Substitutions in a nanobody against 13461_t:CDS:1

The target was 13461_t:CDS:1 from Funneliformis, possibly a single domain of it: MARRQDIQYILTNIDIDAVQNLPFNNDAQSVAAFARNRRIQRIITGRSLMERNVKREVTRILRSQNRYLTSIITLRLWRNCPNLRRQEFIRLAHAANSINRAMLPPRTMGFGNLMVSINIPQETRTEFESNLFHGVEF

The starting nanobody, numbered sequentially along its chain, was: QVQLQESGGGLVQPGGSLRLSCAASGFTFSDYAFRWYRQAPGEEREFVAFIRVPGSDKNYADSVKGRFTISRDNGKNTLYLQMNSLKPEDTAVYFCVAQETAFGRSWGQGTQVTVSS

Every structure and binding outcome described here was computed, and none was measured.

The first trial was F50->R + E100->D. The binder's F50, in CDR2, packed against the target's D15, while E100, in CDR3, only grazed the target's T12. The pair was predicted to weaken binding, and the variant could not be placed reliably on the target. An arginine near D15 might seem attractive, but it may have been a poor replacement for a flat ring, although either substitution could have been responsible. The starting design remained the parent.

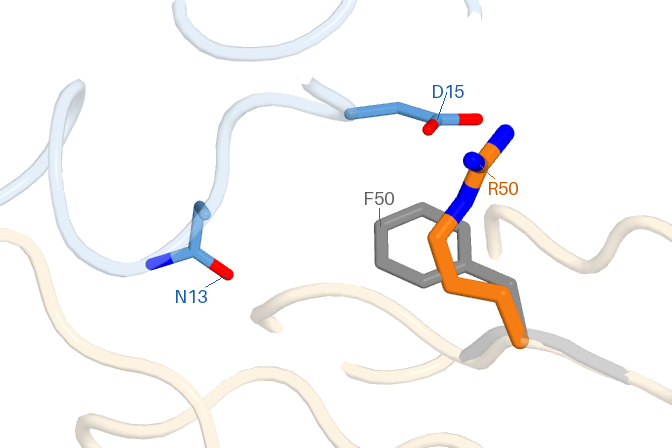
F50->R near the target's N13 and D15, overlaid on the parent's pose, with the old side chain gray, the new one orange and target residues blue. Here and below, any dashes link polar atoms that lie close in one sampled model; the text goes by what most predictions agree on, which may be fewer bonds.

Trial 2 returned to that light contact with the target's T12, making E100->R alone. This was predicted to strengthen binding, and the variant became the parent. The backbone of R100 hydrogen-bonded to the target's Q8 and T12, and the binder's R35 gained a hydrogen bond to the backbone of the target's I14. Since the new bonds at position 100 used its main chain, the benefit may have come from how the loop sat rather than from any charge pairing.

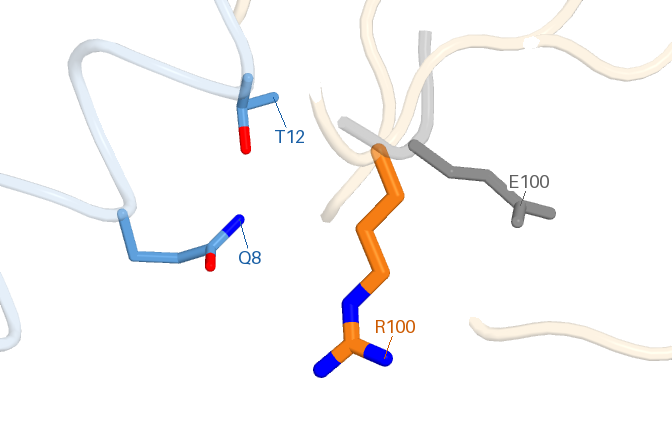
E100->R beside the target's Q8 and T12.

Trial 3 combined F50->Y + V53->N in CDR2. F50 now lay against the target's N13, I14 and D15, and the backbone of V53 hydrogen-bonded to the target's Y9 and N13. Predicted binding weakened sharply, with no dependable pose. Both substitutions added polar groups, which are costly to bury without partners, and that may have been the difficulty.

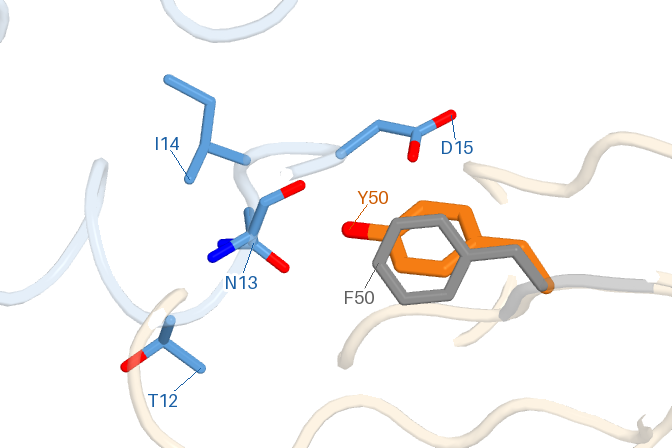
F50->Y overlaid on the parent's pose, with the target's T12, N13, I14 and D15.

In trial 4, D57->R reversed the charge of a CDR2 residue that formed a salt bridge with the target's R60. The change was predicted to weaken binding greatly, and no convincing complex emerged. In this parent the binder's R52 already sat near the target's R60, so replacing the acid with another arginine probably concentrated too much positive charge there.

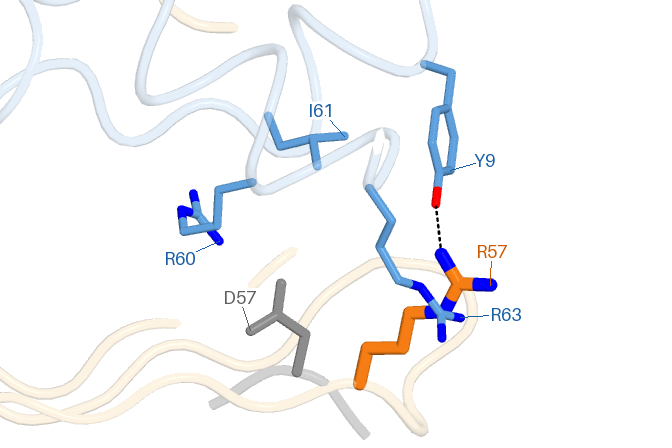
D57->R with the target's Y9, R60, I61 and R63.

Next came A33->V + F50->L. The binder's A33, in CDR1, rested on the target's T12, and F50 covered the target's N13 to D15. A large loss of binding was predicted, and the pose was uncertain. Valine may have crowded a close contact, or leucine may have failed to replace the ring's broad face. The parent was kept.

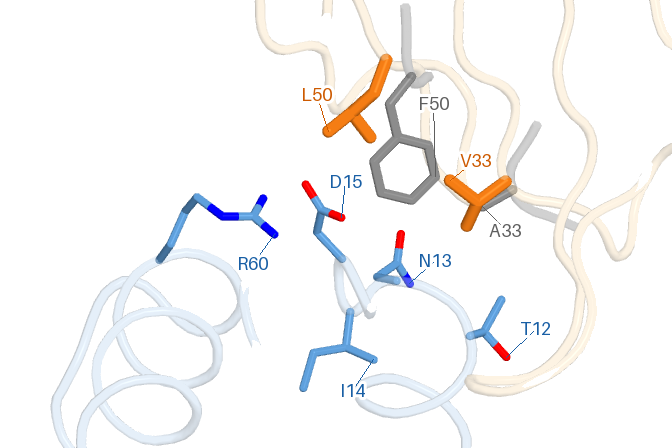
A33->V + F50->L with the target's T12, N13, I14, D15 and R60.

Trial 6 made R35->Y + V53->H. The binder's R35 hydrogen-bonded to the backbone of the target's I14 and formed salt bridges with its D15 and D17, while V53 held the target's Y9 and N13 through its backbone. The pair was predicted to weaken binding severely and left no reliable pose. Tyrosine could not have kept those salt bridges, and histidine may have been too bulky at position 53.

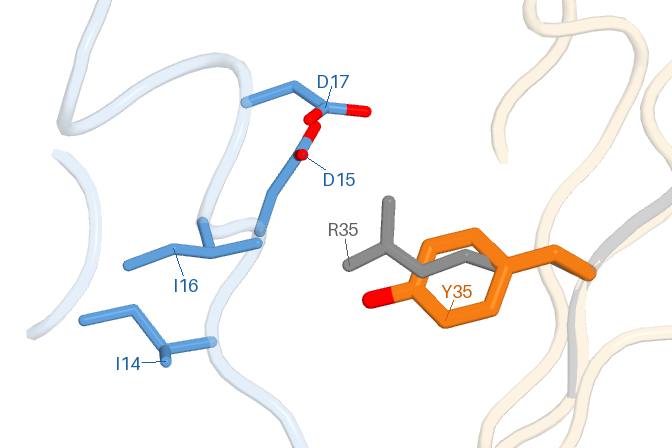
R35->Y overlaid on the parent's pose, near the target's I14, D15, I16 and D17.

Trial 7 replaced two phenylalanines, through F50->L + F103->H. F50 lay on the target's N13 to D15, and F103, in CDR3, packed against the target's L11, R76, L77 and N80. Again the prediction was much weaker binding, without a settled complex. Because F50->L had also been present in trial 5, this said little about histidine itself.

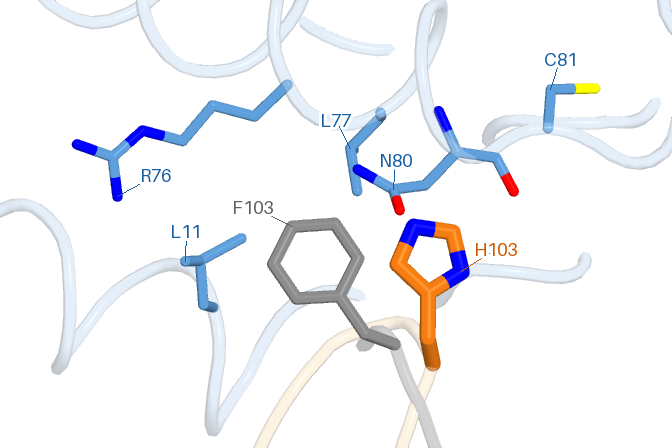
F103->H overlaid on the parent's pose, among the target's L11, R76, L77, N80 and C81.

Trial 8 tried two conservative substitutions, A33->S + D57->E, at the binder residues that touched the target's T12 and paired with its R60, respectively. Together they were predicted to weaken binding markedly, and no trustworthy pose was found. The known contacts did not explain so large an effect from an added hydroxyl and a slightly longer acid.

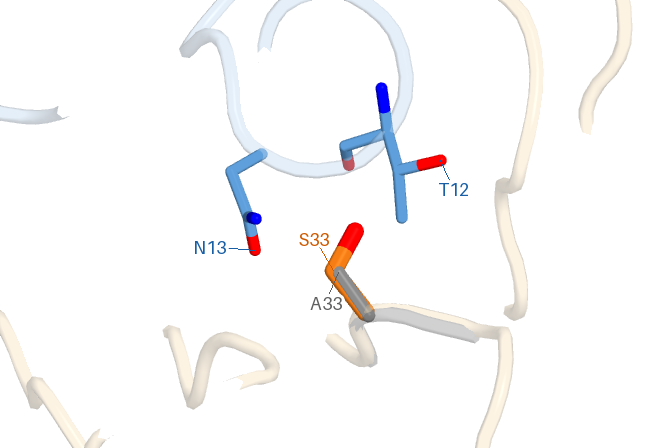
A33->S overlaid on the parent's pose, beside the target's T12 and N13.

Trial 9 was P54->N + A102->P. The binder's P54, in CDR2, brushed the target's Y9. A102, in CDR3, made a backbone-to-backbone hydrogen bond with the target's L11 and packed on its I16. The combination was predicted to strengthen binding and was adopted as the parent. P102 gave up that hydrogen bond but nestled against the target's L11, I14 and I16, whereas N54 only skimmed the target's R63. The binder's N59 gained a hydrogen bond to the target's R60, and D57 lost its salt bridge. Proline's nonpolar ring plausibly suited this hydrophobic patch and stiffened the loop, though its contribution was not isolated.

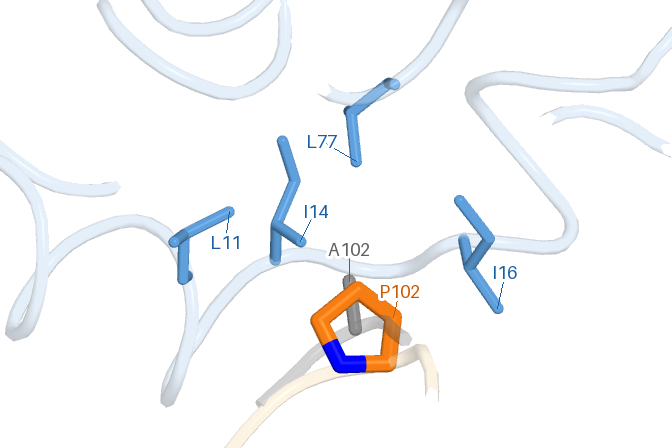
A102->P with the target's L11, I14, I16 and L77.

Trial 10 made R52->Y + D57->R in CDR2. The binder's R52 packed on the target's N13, hydrogen-bonded to its backbone and formed a salt bridge with the target's E57, but also lay near the like-charged R60. The binder's D57 no longer had a steady partner. This pair was predicted to strengthen binding greatly, and it became the parent.

Y52 packed on the target's N13 and I61 and hydrogen-bonded to its R60. R57 hydrogen-bonded to the backbone of the target's R60 and I61 and lay against R63, despite their shared charge. The gain came even though the binder's R35 lost its salt bridges. Why had D57->R fared so differently in trial 4? Here the acid was already idle, and tyrosine removed the neighboring positive charge, probably leaving room for an arginine to reach the target's backbone.

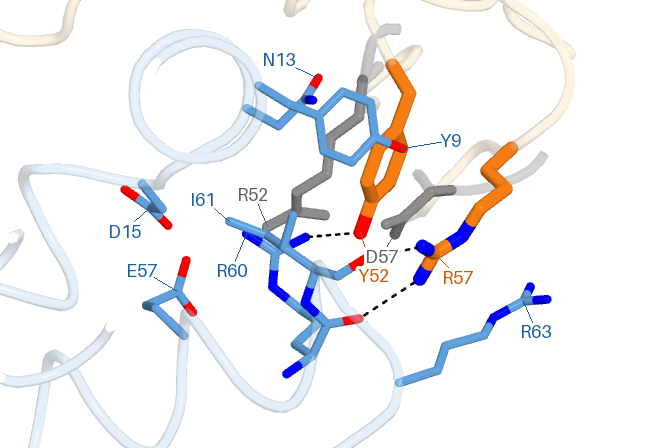
R52->Y + D57->R with the target's Y9, N13, D15, E57, R60, I61 and R63.

In trial 11, R35->W replaced a residue that now hydrogen-bonded to the backbone of the target's N13 and I14, close to the positive charge of its R60. Binding was predicted to weaken drastically, and the complex was not dependably modelled. Those backbone bonds apparently mattered more than the nearby repulsion, and a bulky, rigid ring was unlikely to reproduce them.

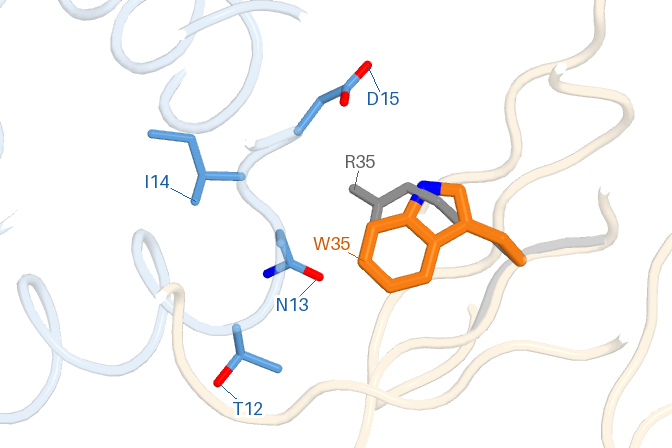
R35->W overlaid on the parent's pose, with the target's T12, N13, I14 and D15.

Trial 12 was Y52->W + R100->Y. Y52 contacted the target's N13, R60 and I61, and the backbone of R100 was bonded to the target's Q8 and T12. The variant was predicted to bind far more weakly and had no secure pose. Tryptophan is larger than tyrosine and lacks its hydroxyl, so it may have fitted poorly, but the ring at position 100 could also have contributed.

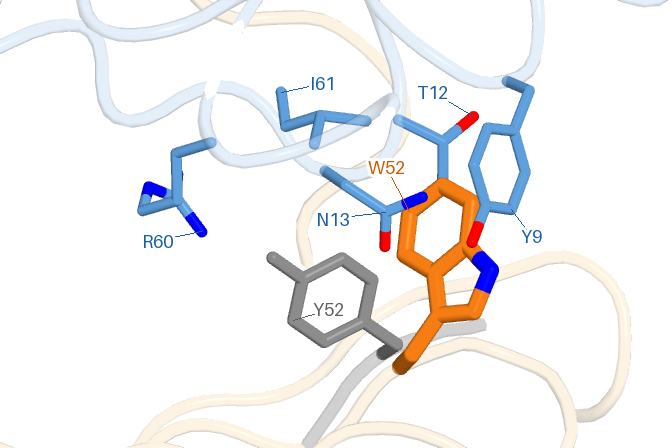
Y52->W overlaid on the parent's pose, near the target's Y9, T12, N13, R60 and I61.

Trial 13 paired F50->L + R100->S. In this parent F50 packed only on the target's N13, and R100 held the target's Q8 and T12 through its main chain. A steep weakening of binding was predicted, with no reliable placement. Every variant carrying F50->L had now behaved this way, which cast suspicion on the leucine, although it was never tested alone.

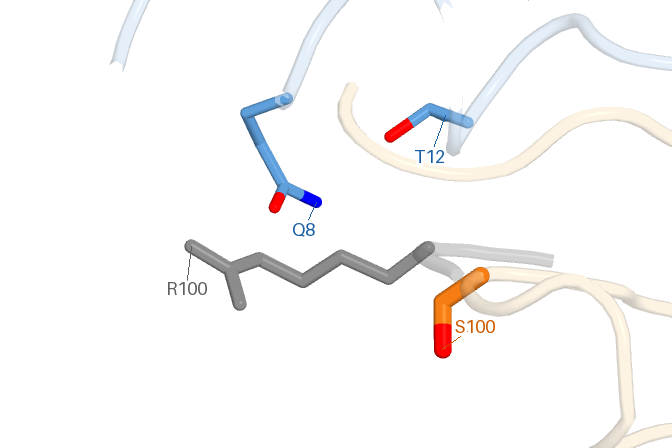
R100->S beside the target's Q8 and T12.

Trial 14 made Y52->R + R100->K, at the tyrosine touching the target's N13, R60 and I61 and the arginine bonded to its Q8 and T12. These were predicted to weaken binding substantially, and the pose was unresolved. The binder again had arginines at both 52 and 57 near the target's R60, as in trial 4, making repulsion a plausible cause.

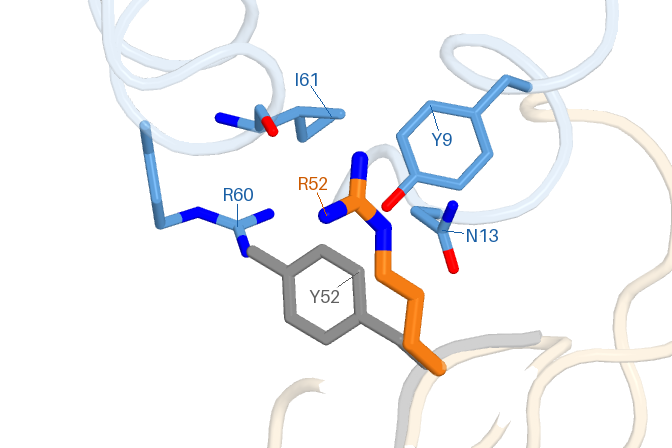
Y52->R overlaid on the parent's pose, with the target's Y9, N13, R60 and I61.

Trial 15 introduced Q99->Y + T101->F in CDR3. Q99 hydrogen-bonded to the backbone of the target's L11, T12 and I14, while T101 scarcely reached the target's Q8 and L11. The result was a large predicted weakening of binding. Y99 merely packed on the target's T12 and I16. F101 made a backbone hydrogen bond to the target's Q8 and packed on its L11, R76, L77 and N80, but the binder's R100 lost some of its backbone bonding. The added packing apparently could not compensate for the lost hydrogen bonds.

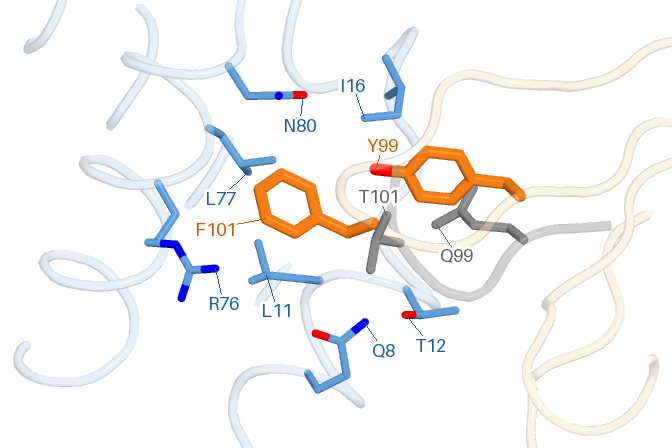
Q99->Y + T101->F with the target's Q8, L11, T12, I16, R76, L77 and N80.

Trial 16 was R100->S + F103->E. R100 made its backbone bonds to the target's Q8 and T12, and F103 packed on the target's R76, L77 and N80. Predicted binding was essentially unchanged, and the parent was retained. S100 kept the same backbone bonds, while E103 formed a salt bridge with the target's R76 and a hydrogen bond with its N80. Polar contacts seemed able to stand in for the ring's packing. Serine's tolerance here also pointed further toward F50->L as the problem in trial 13.

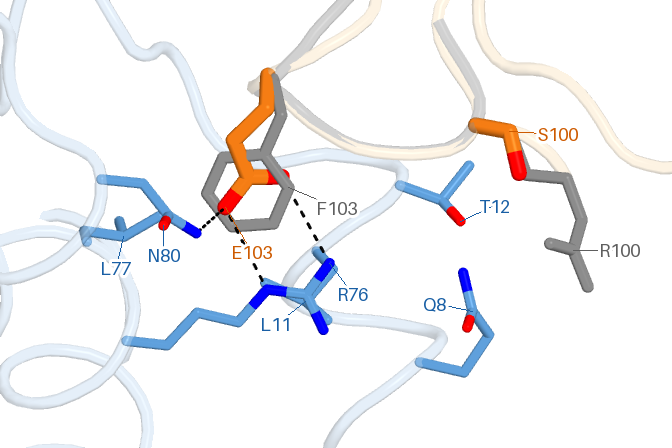
R100->S + F103->E with the target's Q8, L11, T12, R76, L77 and N80.

Trial 17 combined Y52->R + N54->E. Y52 sat against the target's N13, R60 and I61, and N54 by now hydrogen-bonded to the target's Y9. The pair was predicted to weaken binding heavily, leaving no credible pose. The likely crowding of positive charge returned, and a nearby glutamate did not rescue it.

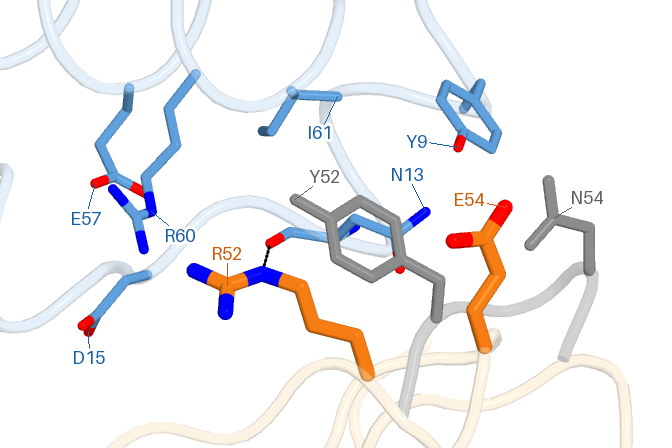
Y52->R + N54->E with the target's Y9, N13, D15, E57, R60 and I61.

Trial 18 made R57->N + R100->E. The binder's R57 bonded to the backbone of the target's R60 and I61 and packed on its R63, while R100 bonded to the target's Q8 and T12. Binding was predicted to become much weaker, with no stable placement. Asparagine was probably too short to match arginine's reach, and glutamate at 100 undid the substitution favored in trial 2.

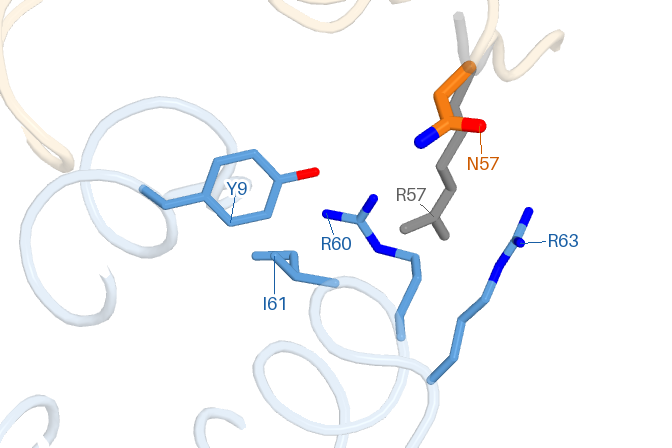
R57->N overlaid on the parent's pose, near the target's Y9, R60, I61 and R63.

The best design overall was the parent established in trial 10, carrying R52->Y + P54->N + D57->R + E100->R + A102->P. It had a confidently modelled interface and was predicted to bind far more strongly than the start.

Its sequence was: QVQLQESGGGLVQPGGSLRLSCAASGFTFSDYAFRWYRQAPGEEREFVAFIYVNGSRKNYADSVKGRFTISRDNGKNTLYLQMNSLKPEDTAVYFCVAQRTPFGRSWGQGTQVTVSS

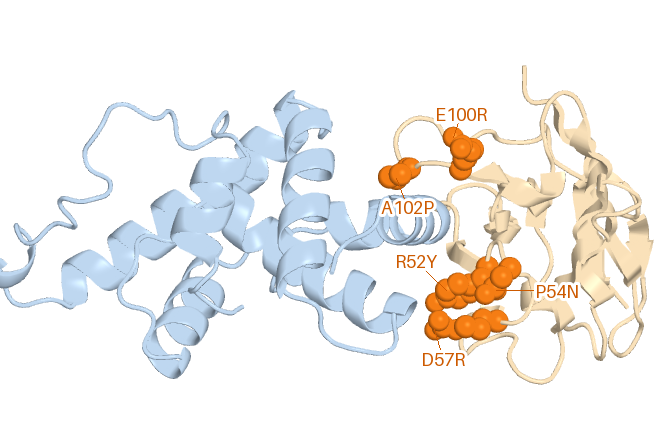
The final complex, with the target pale blue, the binder pale orange and side chains that differ from the start as orange spheres.

The predictions favored a binder that gripped the target from Q8 to D17, where a helix gave way to a short loop with accessible backbone. The binder's R35 and Q99 supplied polar side chains for that backbone, and variants placing aromatic rings at either position fared badly. Position 100 bonded through its main chain and accommodated arginine or, alongside E103, serine, while glutamate was disfavored. P102 supplied compact nonpolar packing on the target's L11, I14 and I16. The binder's A33, F50 and V53 were best left alone, though their replacements were only tested in pairs.

Near the target's R60, I61 and R63, the predictions favored a neutral tyrosine at binder position 52 together with a long arginine at 57, and disfavored arginines at both. Position 103 was more permissive, meeting the target's R76 and N80 with either a phenyl ring or, alongside S100, an acid. Above all, the predictions argued against trading hydrogen bonds to the target's backbone for extra bulk.